Mutating a nanobody against Lepil_0373

The target is Lepil_0373, a bacterial protein of the UPF0235 family. Its binding site is made mostly of strands, with nearby loops and a short stretch of helix. All binding effects and structures here come from prediction, and none is an experimental result.

Target sequence: MRRYSVHVKPKSSKQGVHVLEDGTLEVRVHSPPEDGKANAELIETLARHLGVKRRHVSIVSGETARHKIIEVSDV

Starting nanobody: QVQLVESGGGLVQAGGSLRLSCTASGRTDSIDQLAWFRQAPGKEREFLATVLVINDKTYYMDSVKGRFTISRDKGKNTVYLQMDSLKPEDTAVYYCTAIDYSSGKHHYWGQGTQVTVSS

Here is the predicted structure of the unmutated complex.
């Protein structure tokens, strides 16, 4: 089980995963921040990027914030 | 606690290469991410590259992309920084870091290794 700090950038024209100047991952998503849409897209984007199933990716801190802690299970 | 020891620094001519190593010891099973930073004289500490422990995915800042390569040896708790096409502006103290997110964002730092690139 691993955790990662991510910064979510909603309403982006391109979806992707990048790195910030402090080593934090930046995840760009198309969805707006409201109604859990950005969170759902974040999980899908990270799962694809990390090569794990979506069910193994969860938000464990900062669900309503731009800075989040993501937990990844990789059995 | 996690301890980090860097090695492989030294003096090299411009255009040359060096390979830095960083060996982690202690509670290494809690480490989620490994990274390299550097600090040149009179400058702020600069993030360079990182590797995620879960899948060995790597990310680079644009300033070093294409010249530096981060990699990891899972069996030896060691992270490497291969530095190619070195320039005098790469002269700095290079630091290995380990990041544990499970108990808050906690960075462990090595003492650093000096890299000097002569023109």
């Amino acid at each position: 089980m691993r955790r990662y700090s991510v910064h979510v950038k909603p309403k982006s024209s391109k979806q992707g995963v990048h790195v910030l100047e402090d080593g934090t991952l930046e995840v760009r998503v198309h969805s707006p921040p409201e109604d859990g849409k950005a969170n759902a897209e974040l999980i899908e984007t990270l799962a694809r990027h990390l090569g794990v199933k979506r069910r193994h990716v969860s938000i464990v801190s900062g669900e309503t914030a731009r800075h989040k802690i993501i937990e990844v299970s990789d059995v | 606690q996690v301890q980090l020891v860097e090695s492989g620094g030294g003096l090299v001519q411009a255009g040359g290469s060096l390979r830095l190593s960083c060996t982690a010891s202690g509670r290494t099973d809690s480490i989620d991410q490994l990274a390299w930073f550097r600090q040149a004289p009179g400058k702020e500490r600069e993030f360079l590259a990182t590797v995620l422990v879960i899948n060995d995915k790597t990310y680079y800042m644009d300033s070093v992309k294409g010249r530096f390569t981060i990699s990891r040896d899972k069996g030896k708790n060691t992270v490497y920084l291969q530095m190619d096409s070195l320039k005098p502006e790469d002269t700095a103290v290079y630091y290995c870091t380990a990041i544990d997110y499970s108990s808050g964002k906690h960075h462990y730092w090595g003492q650093g290794t000096q890299v000097t690139v002569s023109s």

Numbering is sequential along each chain, with no antibody scheme. Residues belong to the nanobody unless marked as the target's. Each mutant is compared with the parent, the best design so far, and its mutations are carried forward only if it comes out ahead.

What does D29→E/V53→D do, in CDR1 and CDR2? Prediction: the mutant is about level with the parent. D53 still lies against target R2 and adds a salt bridge to it. However, position 29 loses its backbone hydrogen bond to that arginine, and D32 loses one to target Y4, so gains and losses may cancel.

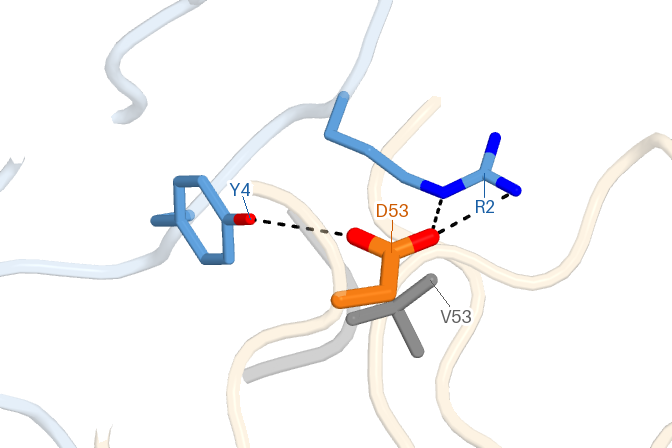
V53→D beside target R2 and Y4, with the old side chain gray, the new one orange and target residues blue. Here and below, any dashes link polar atoms that lie close in one sampled model; the text follows the consensus of the predictions, so the two can differ.

How does Y59→R in CDR2 fare? Prediction: it is a far poorer predicted binder, with no reliable placement on the target. Y59 rests against target V17, V19, L25 and H49 and hydrogen-bonds to the histidine. A flexible, charged arginine probably suits this largely nonpolar patch poorly.

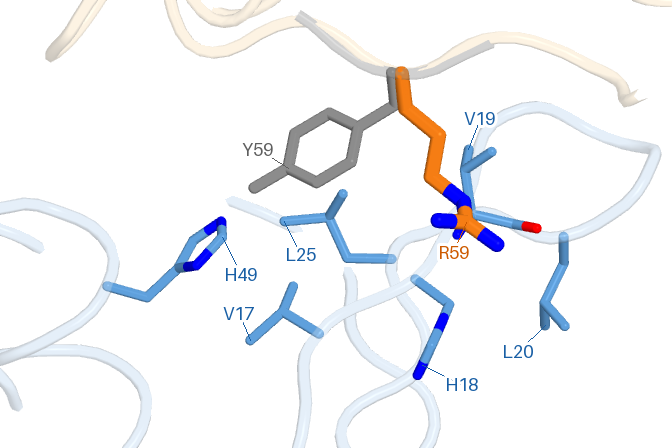
Y59→R laid onto the parent's pose, with target V17, V19, L25 and H49.

What follows from I54→F in CDR2? Prediction: the mutant comes out far behind, and its binding mode is uncertain. I54 fits among target R2, Y4, V72 and D74, with a backbone hydrogen bond to target Y4. Phenylalanine is also hydrophobic, but its ring may be too bulky there.

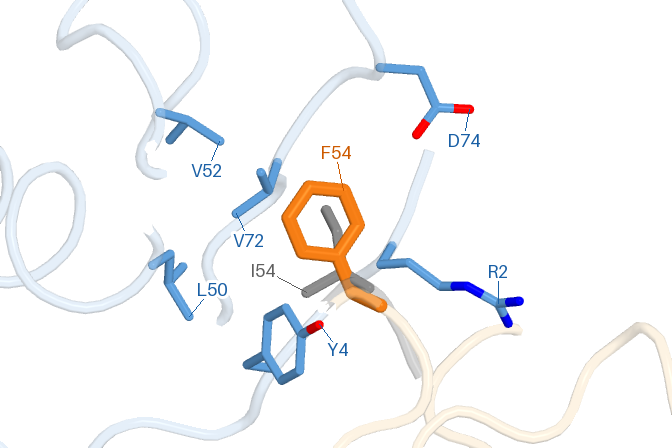
I54→F among target R2, Y4, V72 and D74.

What about K105→P in CDR3? Prediction: this is a better predicted binder and becomes the parent. The lysine only grazes target S5 and T24, and proline makes no lasting contact, so contacts do not explain the gain. Proline may restrict the loop to a useful shape.

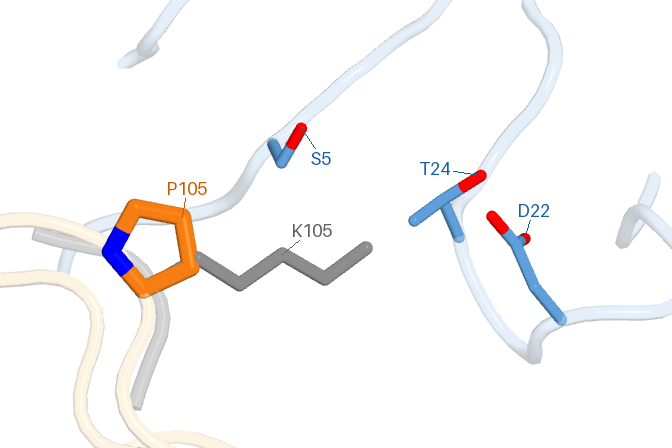
K105→P near target S5, D22 and T24.

How does K57→N in CDR2 compare? Prediction: it falls far behind the parent and finds no dependable pose. K57 lies against target H49, and the shorter asparagine may lack the reach and hydrocarbon surface to do the same.

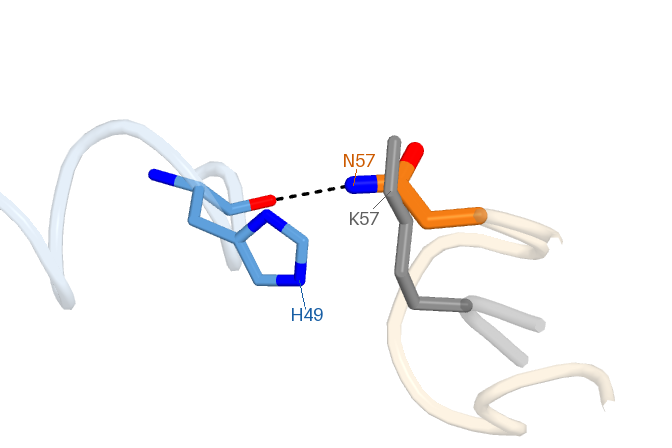
K57→N beside target H49.

What happens with N55→K in CDR2? Prediction: the mutation is predicted to stabilize the complex and joins K105→P in the parent. Asparagine's hydrogen bond to the backbone of target L50 gives way to light contacts with target L50, G51, V52 and D74. The benefit may arise elsewhere: D32 gains a salt bridge to target R2, I54 meets target L50, and K57 hydrogen-bonds to the backbone of target H49.

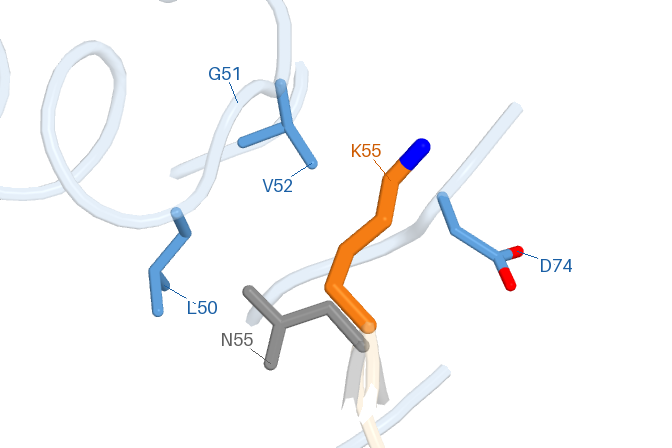
N55→K with target L50, G51, V52 and D74.

What does S30→A do in CDR1? Prediction: predicted binding is essentially unchanged, and the parent stays. Both residues merely brush target R2, suggesting that the serine hydroxyl contributes little.

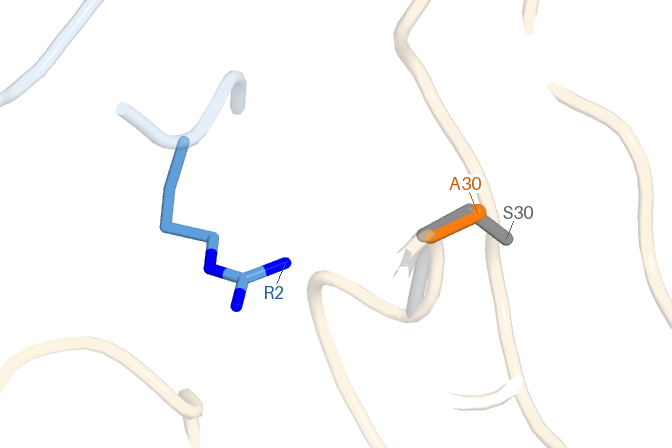
S30→A next to target R2.

Where does L52→P in CDR2 leave the design? Prediction: far behind, without a convincing arrangement of the complex. L52 leans on target Y4. Proline has less reach and no backbone NH, so it could both lose this contact and distort CDR2.

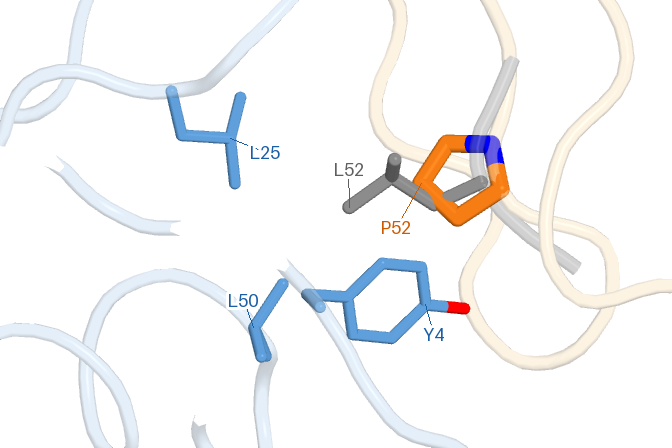
L52→P placed on the parent's pose, with target Y4, L25 and L50.

How does Y59→G fare? Prediction: it is predicted to destabilize the complex severely, leaving the pose unresolved. Glycine has no side chain to cover target V17, V19 and L25 or bond to target H49. This suggests that the trouble with arginine lies at least partly in losing the tyrosine.

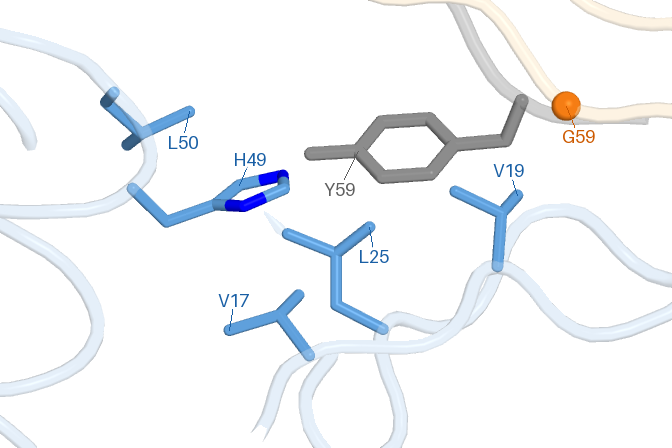
Y59→G facing target V17, V19, L25 and H49.

What follows from Y59→D/S102→G, in CDR2 and CDR3? Prediction: the pair gives a much poorer predicted binder that cannot be placed reliably. Aspartate replaces the ring with a short, charged group at the nonpolar patch, a likely cause given the other Y59 mutants. S102 makes a backbone hydrogen bond to target R3 in the parent, and the effect of changing it is not isolated.

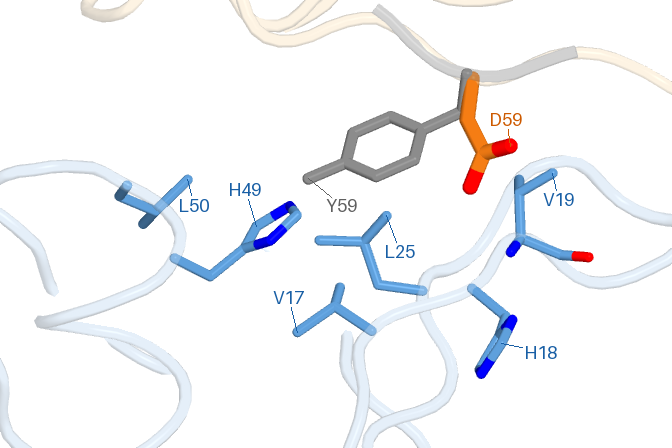
Y59→D laid onto the parent's pose, near target V17, V19, L25 and H49.

What about L52→I? Prediction: this mutant comes out far behind, with no trustworthy pose. Isoleucine matches leucine in size but branches closer to the backbone. Together with the proline result, this suggests that the fit against target Y4, or the local fold, depends on leucine's shape.

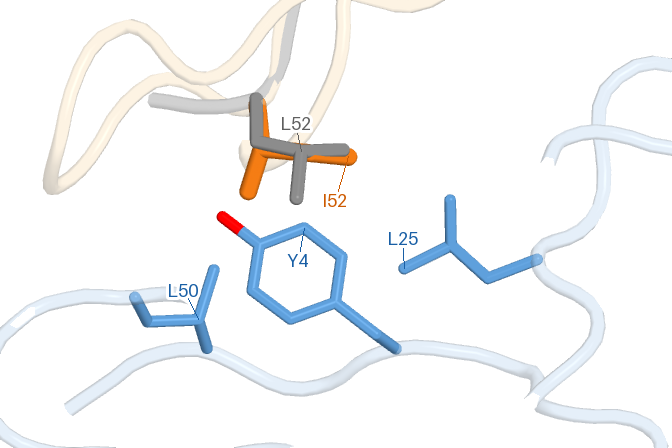
L52→I placed on the parent's pose, beside target Y4, L25 and L50.

How does K55→T compare? Prediction: it is a poorer predicted binder. Threonine sits against target L50, but the contacts that D32, I54 and K57 gained with the lysine disappear. Position 55 therefore seems to matter partly through its influence on other residues.

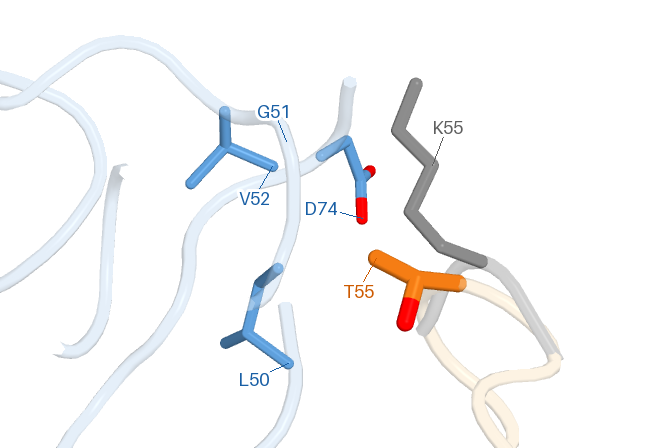
K55→T with target L50, G51, V52 and D74.

What happens with D32→W in CDR1? Prediction: it is predicted to destabilize the complex greatly, and no clear binding mode emerges. D32 forms a salt bridge with target R2, a hydrogen bond to the backbone of target R3 and a backbone hydrogen bond to target Y4. Tryptophan removes the carboxylate and probably crowds this strand.

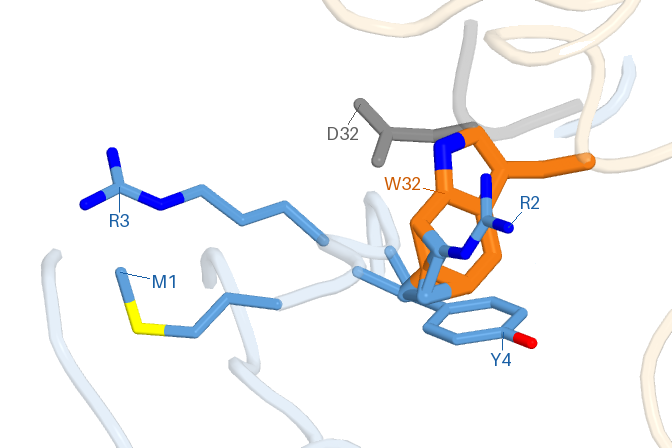
D32→W alongside target M1, R2, R3 and Y4.

What does D29→S/Y101→F do, in CDR1 and CDR3? Prediction: the mutant lands far behind the parent. Yet S29 keeps the backbone hydrogen bond to target R2, and F101 covers target R3, Y4 and S5 as the tyrosine does. The contacts leave the drop unexplained, and neither mutation can be singled out.

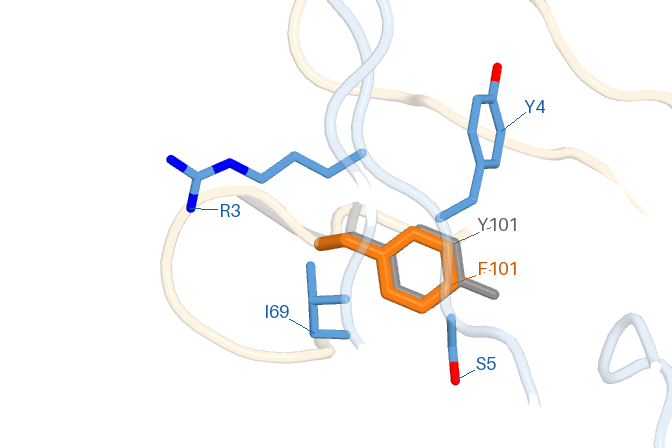
Y101→F with target R3, Y4, S5 and I69.

How does T50→M/I99→M fare, in CDR2 and CDR3? Prediction: it comes out ahead, and both mutations enter the parent. T50 only skims target V19 and G23, whereas the longer, nonpolar M50 settles against target L25. Position 99 has no consistent target contact before or after. The new hydrophobic contact may outweigh the loss of D32's salt bridge, Q33's hydrogen bond to the backbone of target G23 and F47's contact with target E21, but the gain can be credited only to the pair.

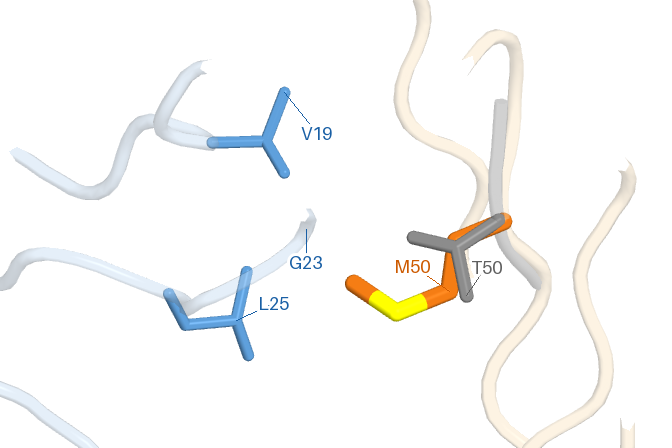
T50→M near target V19, G23 and L25.

What follows from K57→Y/Y101→F? Prediction: a far poorer predicted binder, whose position on the target is uncertain. In the parent, K57 lies along target H49 and L50, and Y101 along target R3, Y4 and S5. The new ring at 57, the missing hydroxyl at 101 or both could be responsible.

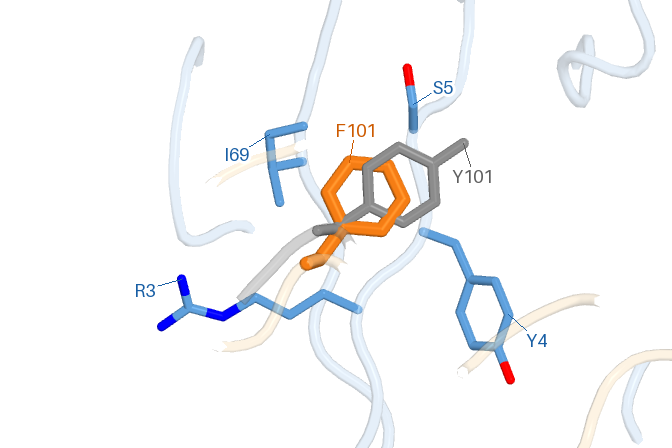
Y101→F beside target R3, Y4, S5 and I69.

What does K57→Y do alone? Prediction: it too comes out far behind, so a large loss does not require Y101→F. Y57 still contacts target H49 and L50, but Y59 loses its contact with target L25 and its hydrogen bond to target H49, and F47 leaves target D22. The ring may displace Y59, at a cost that gains elsewhere, including D32's restored salt bridge, do not repay.

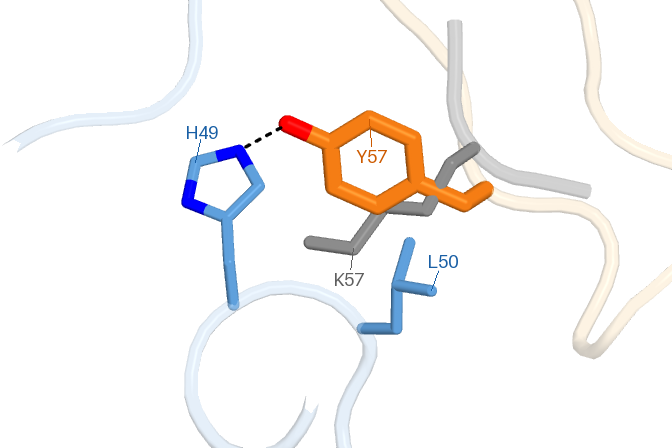
K57→Y next to target H49 and L50.

The best design carries T50→M/N55→K/I99→M/K105→P. It is a far better predicted binder than the starting nanobody, and its interface is modelled with confidence.

Final sequence: QVQLVESGGGLVQAGGSLRLSCTASGRTDSIDQLAWFRQAPGKEREFLAMVLVIKDKTYYMDSVKGRFTISRDKGKNTVYLQMDSLKPEDTAVYYCTAMDYSSGPHHYWGQGTQVTVSS

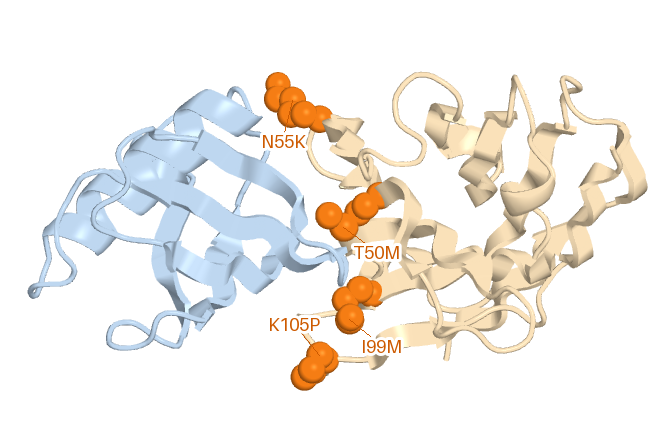
The final complex, with the target pale blue, the nanobody pale orange and side chains that differ from the start as orange spheres.

The predictions favor a binder that pairs hydrogen bonds along one target strand with closely fitted nonpolar side chains. D29 and I31 make backbone hydrogen bonds to target R2, and D32, V53 and I54 make them to target Y4. Here the preferred side chains are a small aspartate at 32, leucine at 52 and isoleucine at 54, with Y101 covering target R3 to S5. Salt bridges to target R2 are an unreliable guide, since designs can gain one without improving or lose one and still come out ahead.

Around target V19, L25, H49 and L50, the predictions favor tyrosine at 59, offering both a ring and a hydrogen bond, and long, flexible lysines at 55 and 57. Framework F47 and M61 cover the neighboring target loop. Methionine at 50, tested only with methionine at 99, is also favored, as is proline at 105 despite its lack of steady contact. The changes to avoid are extra bulk at 32 or 54, a different shape at 52, asparagine or tyrosine at 57, and glycine or a charged residue at 59.